# Editing an antibody against a molybdopterin synthase sulfur carrier subunit

How can an antibody cover exposed hydrophobic side chains while also satisfying the charges and backbone groups beside them? That was the problem at this site on the molybdopterin synthase sulfur carrier subunit from Calditrichota, which spans helix, strand and loop. All structures and effects described here were computed, and none was confirmed by experiment.

Target sequence: MKVKLKFFAQLKEAARCSEKEVEMAAGARVADLARLLGEQFPEIDKYLNTVSFAVDNEYATPETPLHEGCEVALIPPISGG

Starting antibody Fv: VH: EVKLLESGPGLVQPSQTLSLTCTVSGFSLTEYGVSWVRQPPGKGLEWIAAISFYDEKHYNSALKSRLSINRDTSKSQVFLKMNSLQTEDTAIYFCTREDDDDFLDYWGPGTMVTVSS VL: DIQMTQSPPSLSASLGDKVTITCQASQDVFFMLAWYQQKPGKAPRQLIRYISSLLLGTPSRFSGSGSGRDFSFSISNVASEDIASYYCLQEFSDPTFGAGTKLEIK

In silico complex, binder last:
Amino acid sequence: MKVKLKFFAQLKEAARCSEKEVEMAAGARVADLARLLGEQFPEIDKYLNTVSFAVDNEYATPETPLHEGCEVALIPPISGG
Amino acid sequence: EVKLLESGPGLVQPSQTLSLTCTVSGFSLTEYGVSWVRQPPGKGLEWIAAISFYDEKHYNSALKSRLSINRDTSKSQVFLKMNSLQTEDTAIYFCTREDDDDFLDYWGPGTMVTVSS
Amino acid sequence: DIQMTQSPPSLSASLGDKVTITCQASQDVFFMLAWYQQKPGKAPRQLIRYISSLLLGTPSRFSGSGSGRDFSFSISNVASEDIASYYCLQEFSDPTFGAGTKLEIK
Repeated sequence: MKVKLKFFAQLKEAARCSEKEVEMAAGARVADLARLLGEQFPEIDKYLNTVSFAVDNEYATPETPLHEGCEVALIPPISGG
Repeated sequence: EVKLLESGPGLVQPSQTLSLTCTVSGFSLTEYGVSWVRQPPGKGLEWIAAISFYDEKHYNSALKSRLSINRDTSKSQVFLKMNSLQTEDTAIYFCTREDDDDFLDYWGPGTMVTVSS
Repeated sequence: DIQMTQSPPSLSASLGDKVTITCQASQDVFFMLAWYQQKPGKAPRQLIRYISSLLLGTPSRFSGSGSGRDFSFSISNVASEDIASYYCLQEFSDPTFGAGTKLEIK
């Protein structure tokens, strides 16, 4: 199953792209994606504990299922400045 | 001091290609991206294109087939081309710097482009 | 593409009034929303980012609020220097401006 990632702010700098397509197993959830991202993108792993995930423009939980062609945004916390 | 300055032809004819240059100073194009925004006379703001600090290019979907954005980081310049100009492309064209969350924090003064026979 | 519906298209206010401008996004833009001021004949100036965070140099009489898809921008104690057009901008996807609100002082 293909999943489209969207990166913002320091995640874009670390990943050196704003969007990326990744292959996930059927039945994968947000938690499985977070684990895969830490393995495949070690440069962003340190941010993964603080980002929020949104699937198709809605905030998600680790249990949220993914689907073919869904868009997953990695939304970092806002800073005070 | 962060500065952006647009330069362009002023007057162009329909069907020609617009070429705009944004010259920046006070920051590096390897650290910040640049967007182009236009404003037709008496009308609102329209984002048209961007190039990121890592050379990723984005275009307004309605204009994408006519647009090309490029940069030369060693000259601190960003280039916008728009082909097949029409009179509705008459506008002030601004270049503006993208901050770390892509908000547009510094703006050039803009350059007027008139598309007329 | 995300559409930003900005209201009203124009406002007329007396000095000292409080005015409010709204923007509604066609989808959730989370906190990726900013407000810009454009005085006649000038380039736009960013006043607010992240919905409510005032940039350095933005007077405290300006404020922003909202979440998700629905956002508001307010000016308390409107002054003559506030004569301008105001725009919201979303940055969750490729940027989209609201249509703008022209503020006049009567």

Numbering runs sequentially along each chain. Antibody residues are marked HC (heavy chain) or LC (light chain), and unmarked residues belong to the target. Each candidate was built from, and compared with, the best design so far, called the incumbent.

At the start, the HC met the target's Lys12, Glu13 and Arg16 through Ser18. The LC covered a largely hydrophobic surface including the target's Phe8, Tyr59, Ile75 and Ile78.

## HC Y54F + LC E91L

This pair was predicted to boost binding and became the incumbent. In CDR-H2, HC Tyr54 had packed against the target's Arg16 and Cys17, and phenylalanine extended that packing to Lys12. LC position 91 only grazed the target's Phe8 with either side chain. Shedding a hydroxyl and a charge near nonpolar atoms may have eased burial, but neither edit was tested alone.

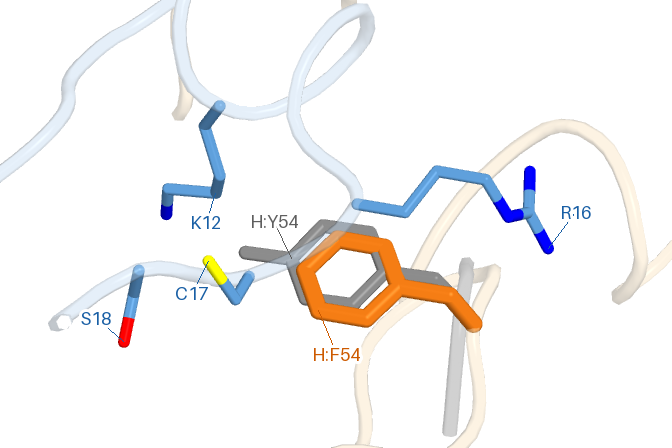
HC Y54F with the target's Lys12, Arg16, Cys17 and Ser18, showing the old side chain in gray, the new in orange and target residues in blue. These views use one predicted model apiece and draw its polar contacts as dashes; some don't hold up in repeat predictions, and the text doesn't count them.

## HC D100L + LC F30L

Predicted binding diminished with these two leucines. LC Phe30, in CDR-L1, had rested against the target's Ala54, Asn57, Tyr59 and Ile75. Leucine kept only Tyr59 and Ile75, although LC Phe92 picked up Asn57. HC position 100 stayed peripheral, so the thinner packing at LC position 30 seemed the likelier cause.

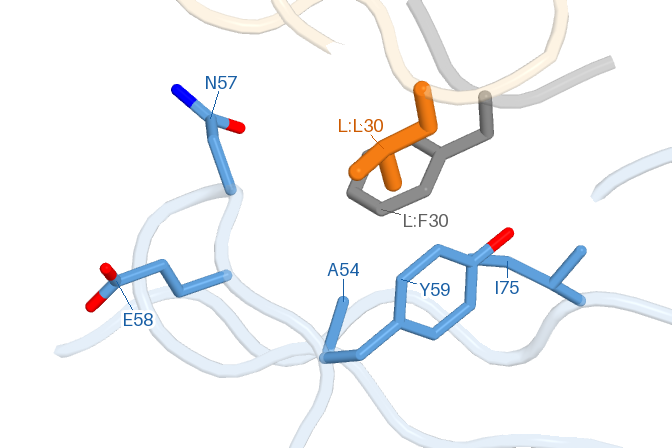
LC F30L with the target's Ala54, Asn57, Glu58, Tyr59 and Ile75.

## LC F30S

Serine alone was predicted to diminish binding sharply. The complex could no longer be modelled with confidence, leaving no new contacts to interpret. A small polar side chain presumably could not replace the ring's broad packing around the target's Tyr59 and Ile75.

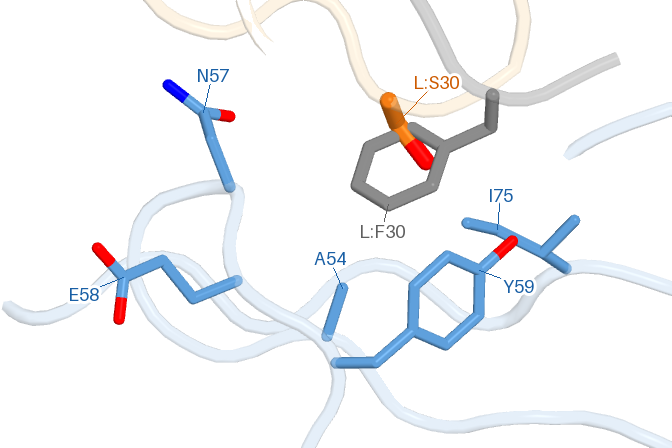
LC F30S with the target's Ala54, Asn57, Glu58, Tyr59 and Ile75.

## HC F53L + LC F30E

Together these edits greatly diminished predicted binding, and no reliable arrangement emerged. HC Phe53 had packed against the target's helical Glu13. Glutamate at LC position 30 would bring a charge to a mostly nonpolar patch near the target's Glu58, a plausible liability, though either edit could have contributed.

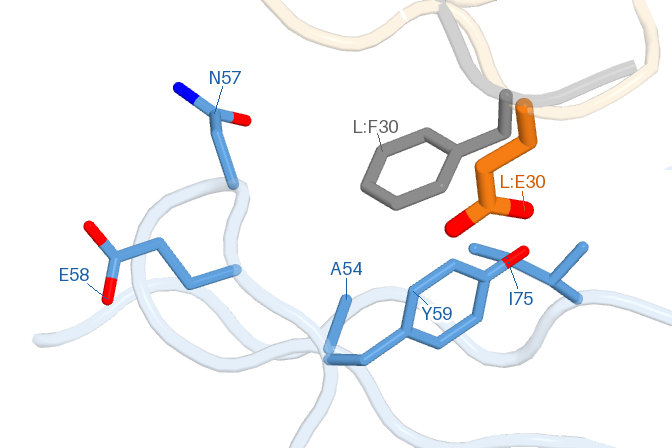
LC F30E, laid onto the earlier design's pose, with the target's Ala54, Asn57, Glu58, Tyr59 and Ile75.

## LC F92M + S93H

These CDR-L3 edits were predicted to diminish binding. LC Met92 retained the backbone hydrogen bond to the target's Lys6 and the packing on Phe8, but lost Ala73. LC His93 merely brushed Lys6 and Asn57. A flexible chain may have covered this strand surface less well than a flat ring.

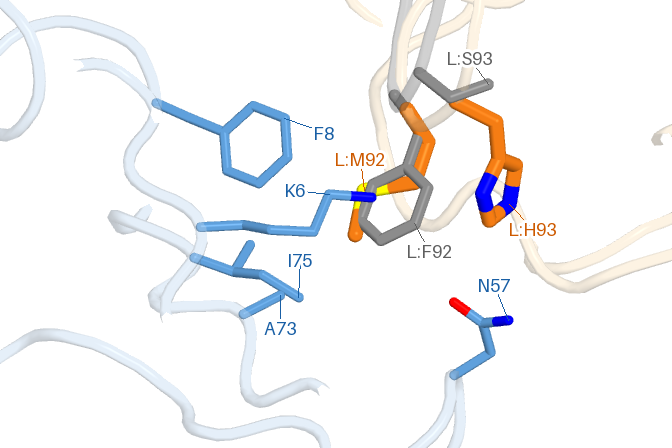
LC F92M + S93H with the target's Lys6, Phe8, Asn57, Ala73 and Ile75.

## HC E56D

Shortening this side chain by one methylene was predicted to diminish binding greatly. HC Glu56 had hydrogen-bonded to both the backbone and the side chain of the target's Ser18, whereas aspartate hardly reached that residue. The charge was unchanged, so reach appeared to be what mattered.

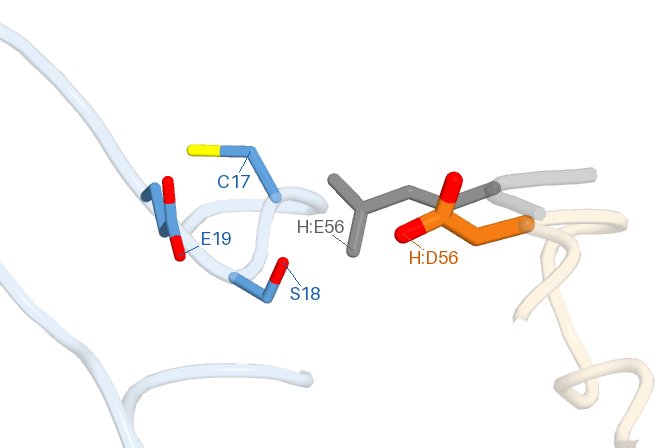
HC E56D with the target's Cys17, Ser18 and Glu19.

## LC F30Y

Adding a hydroxyl to the ring greatly diminished predicted binding. Tyrosine preserved the packing on the target's Ala54, Asn57, Tyr59 and Ile75 and even gained hydrogen bonds to the backbone of Asn57 and Glu58. These contacts did not explain the loss. Burying the hydroxyl may have cost more than its bonds returned.

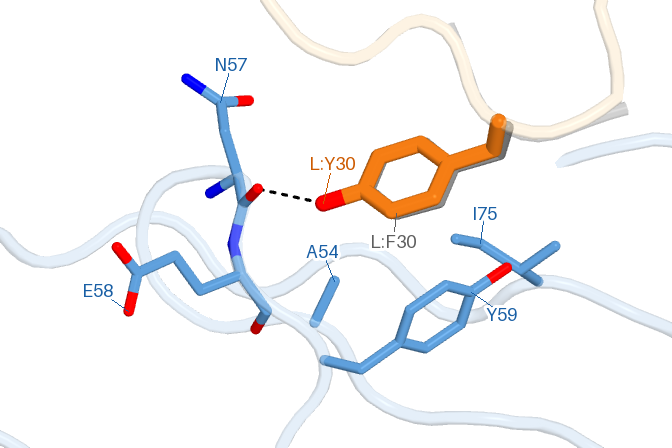
LC F30Y with the target's Ala54, Asn57, Glu58, Tyr59 and Ile75.

## LC F31H

Histidine was predicted to boost binding, and this candidate took over as incumbent. Like phenylalanine, it packed against the target's Ile78, but it also hydrogen-bonded to the backbone of Pro76. The imidazole apparently suited this loop by offering a flat face and a polar nitrogen together.

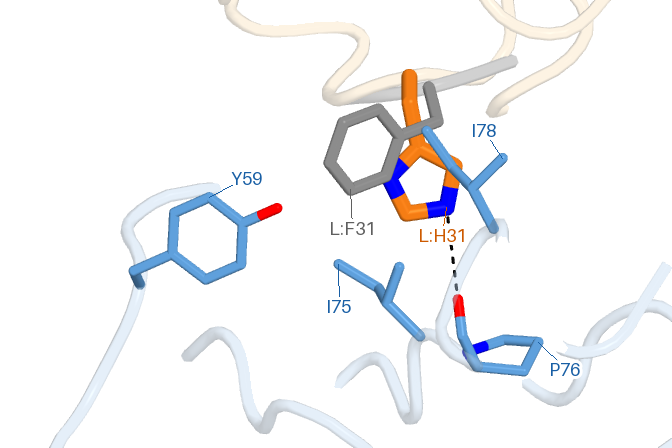
LC F31H with the target's Tyr59, Ile75, Pro76 and Ile78.

## HC D100S

Predicted binding was essentially unchanged, so the incumbent stayed. Aspartate and serine both only skimmed the target's Ala9 and Gln10, suggesting that this CDR-H3 charge contributed little.

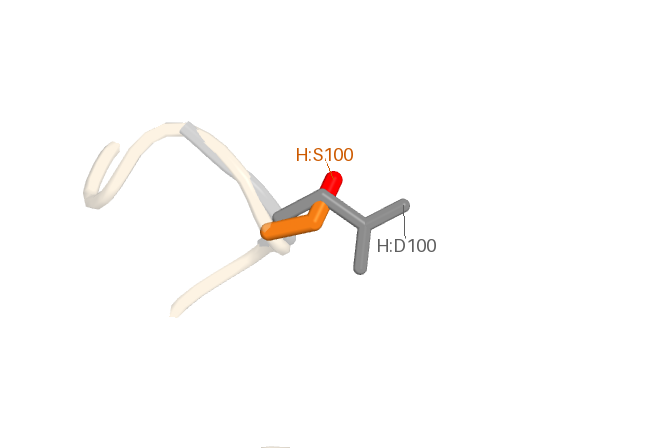
HC D100S, with no target residue close enough to be drawn.

## LC D28E + F30V + F92Y

This combination was predicted to diminish binding severely. LC Val30 lost the target's Ala54 and Asn57. LC Glu28 engaged Asn57 but brought its charge close to the target's Glu58, while LC Tyr92 added packing on Asn57 and a hydrogen bond to Glu71.

Nearby, LC Gln27 lost its hydrogen bond to Asn57, and LC His31 exchanged its bond to Pro76 for one to Tyr59. Reduced packing and charge repulsion may have outweighed the new bonds.

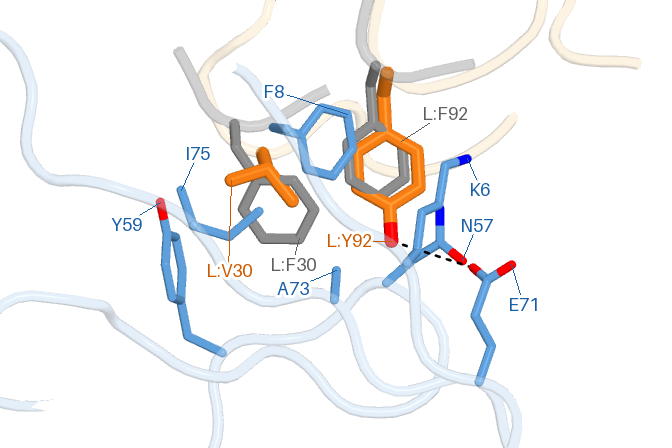
LC F30V + F92Y with the target's Lys6, Phe8, Asn57, Tyr59, Glu71, Ala73 and Ile75.

## LC S53E + F92N

With these edits, predicted binding diminished. LC Asn92 added a hydrogen bond to the target's Lys6 but gave up the packing on Phe8 and Ala73. LC Glu53, like serine, scarcely met Ile78, and LC His31 lost its bond to Pro76. The extra polar contact probably failed to repay these losses.

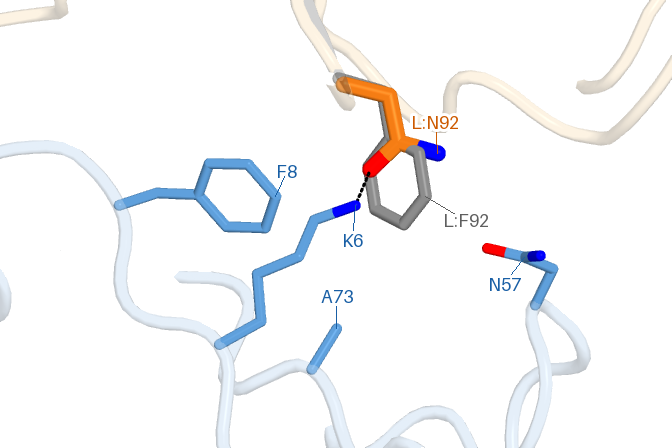
LC F92N with the target's Lys6, Phe8, Asn57 and Ala73.

## LC D28L + F92Y

This pair was predicted to leave binding about level and was not kept. LC Tyr92 preserved the packing on the target's Phe8 and Ala73 and hydrogen-bonded to Asn57, while LC Leu28 remained at the fringe. Tyrosine thus seemed tolerable at LC position 92, although offsetting effects could not be excluded.

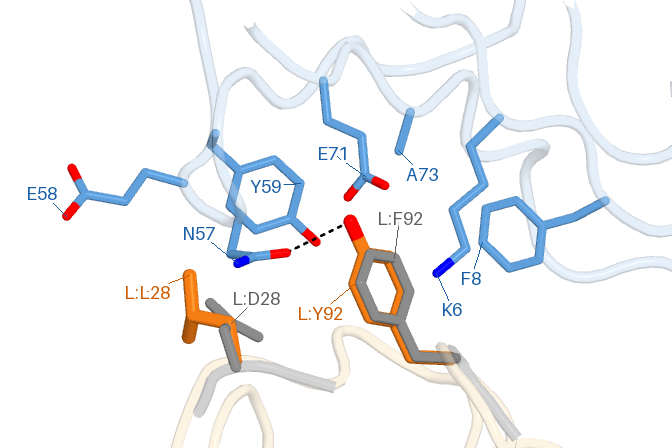
LC D28L + F92Y with the target's Lys6, Phe8, Asn57, Glu58, Tyr59, Glu71 and Ala73.

## HC D102H + LC F30M

These edits were predicted to diminish binding steeply. HC Asp102 had formed a salt bridge with the target's Lys12 and a hydrogen bond to the backbone of Ala9. Histidine offered only packing and a hydrogen bond to Lys12, and HC Asp100 now sat near the like-charged Glu13. LC Met30 traded the target's Ala54 for Glu58. Losing either the ion pair or the ring could have been responsible.

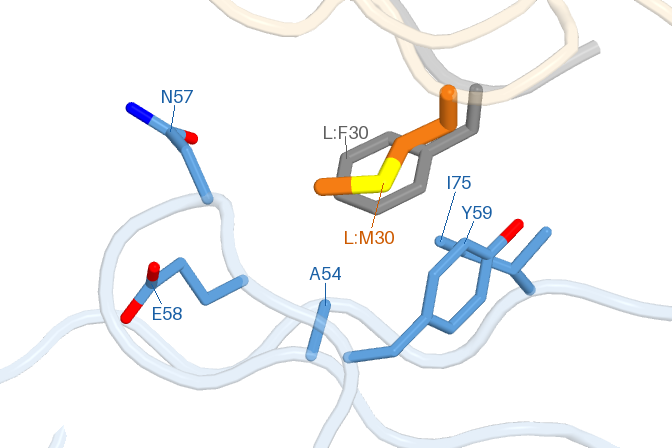
LC F30M with the target's Ala54, Asn57, Glu58, Tyr59 and Ile75.

## HC F53L + LC D28F + F92N

Predicted binding was greatly diminished for this candidate. HC Leu53 lost the target's Glu13 and found no stable replacement. LC Asn92 hydrogen-bonded to Asn57 but left Phe8 and Ala73, and LC Phe28 made only glancing contact. LC His31 gained packing on Ile75, while HC Asp102 lost its bond to Ala9. Removing aromatic packing from both chains was a plausible cause.

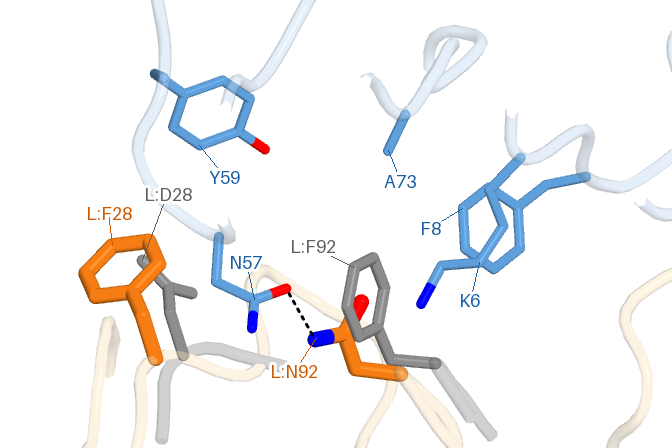
LC D28F + F92N with the target's Lys6, Phe8, Asn57, Tyr59 and Ala73.

## LC Y50F

Removing this CDR-L2 hydroxyl made no appreciable difference to predicted binding, and the incumbent kept tyrosine. Both rings packed against the target's Ile78, so the hydroxyl appeared dispensable.

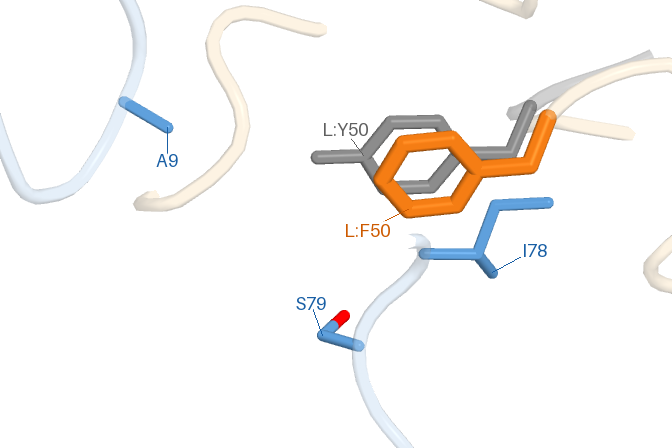
LC Y50F with the target's Ala9, Ile78 and Ser79.

## HC E56I + D102Y + LC S53D

This trio was predicted to diminish binding drastically, and its placement on the target was uncertain. Isoleucine could not reproduce the side-chain hydrogen bonds from HC Glu56 to the target's Ser18, nor could tyrosine form the salt bridge from HC Asp102 to Lys12. Those losses probably mattered more than replacing the peripheral LC Ser53.

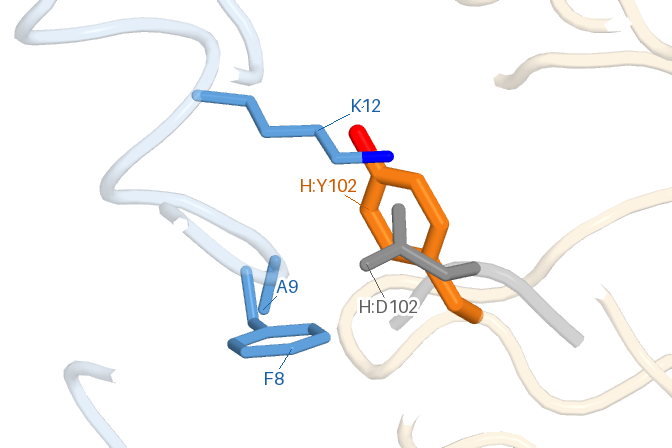
HC D102Y with the target's Phe8, Ala9 and Lys12.

## LC M32F + S53Q + S93D

These edits were predicted to boost binding and produced a new incumbent. LC Met32, which initially packed on the target's Phe8, had no consistent contact by this stage. Phenylalanine there packed against both Phe8 and Ile75. The longer LC Gln53 hydrogen-bonded to the backbone of Ser79, and LC Asp93 formed a salt bridge with Lys6, which serine had only brushed.

HC Asp102 lost its bond to the target's Ala9. Each edit turned a marginal position into a chemically matched contact, but their individual shares remained unknown.

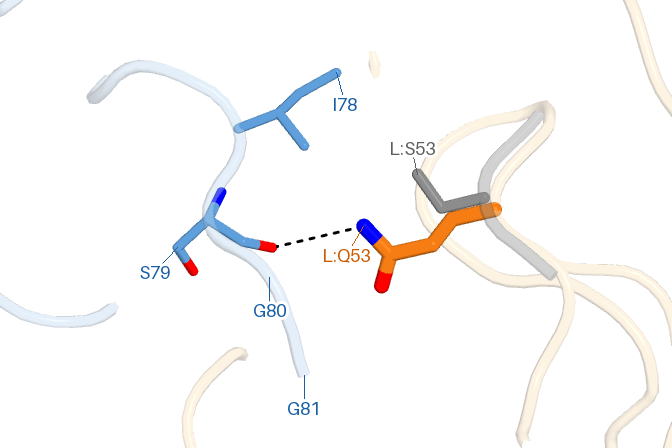
LC S53Q with the target's Ile78, Ser79, Gly80 and Gly81.

## LC F32Y + L91I

Predicted binding held roughly steady, and the incumbent was retained. LC Tyr32 covered the target's Phe8 and Ile75 as phenylalanine had, and LC Ile91 stayed at the edge of Phe8. Both edits apparently preserved the chemistry already there.

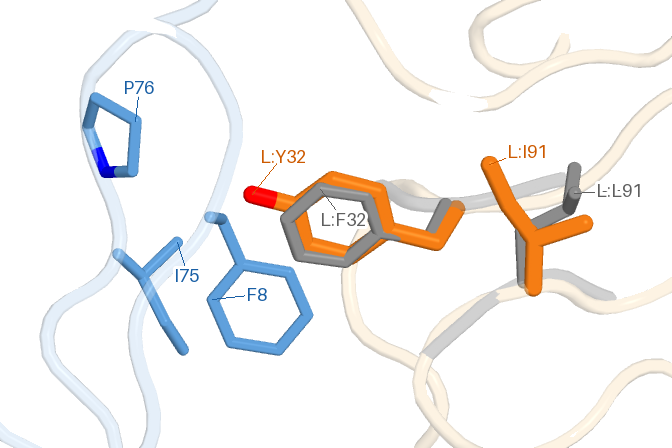
LC F32Y + L91I with the target's Phe8, Ile75 and Pro76.

## The final design

The best design carried HC Y54F and LC F31H + M32F + S53Q + E91L + S93D. Its interface was modelled with confidence, and it was predicted to bind far better than the starting antibody.

Final sequence: VH: EVKLLESGPGLVQPSQTLSLTCTVSGFSLTEYGVSWVRQPPGKGLEWIAAISFFDEKHYNSALKSRLSINRDTSKSQVFLKMNSLQTEDTAIYFCTREDDDDFLDYWGPGTMVTVSS VL: DIQMTQSPPSLSASLGDKVTITCQASQDVFHFLAWYQQKPGKAPRQLIRYISQLLLGTPSRFSGSGSGRDFSFSISNVASEDIASYYCLQLFDDPTFGAGTKLEIK

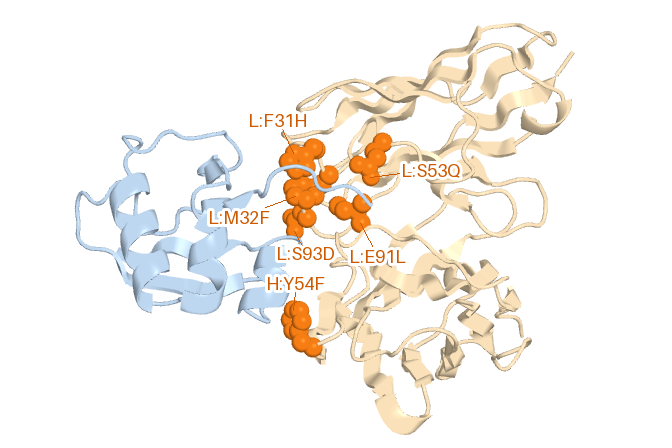
The whole final complex, with the target in pale blue, the antibody in pale orange and side chains that differ from the start as orange spheres.

## What this target wants from a binder

The predictions favored aromatic coverage of the target's hydrophobic surface. LC position 30 was especially selective, as every candidate that replaced its phenylalanine against Ala54, Asn57, Tyr59 and Ile75 fell behind. Phenylalanine or tyrosine appeared suitable at LC positions 32 and 92, against Phe8, and at LC position 50, against Ile78. HC Phe53 and HC Phe54 supplied packing from the target's Lys12 to Cys17.

Around those rings, the predictions favored polar groups able to reach a specific partner. The clearest cases were HC Glu56 at the target's Ser18 and LC His31 at the Pro76 backbone. The best design also paired HC Asp102 with Lys12, LC Asp93 with Lys6, LC Gln53 with the Ser79 backbone and LC Gln27 with Asn57, although none of these was tested in isolation.

The predictions argued against shortening HC Glu56 or giving up the rings at LC positions 30 and 92. With less certainty, they disfavored removing HC Phe53 or HC Asp102 and placing negative charge close to the target's Glu58. An added hydrogen bond was no guarantee of better predicted binding, even when the packing survived.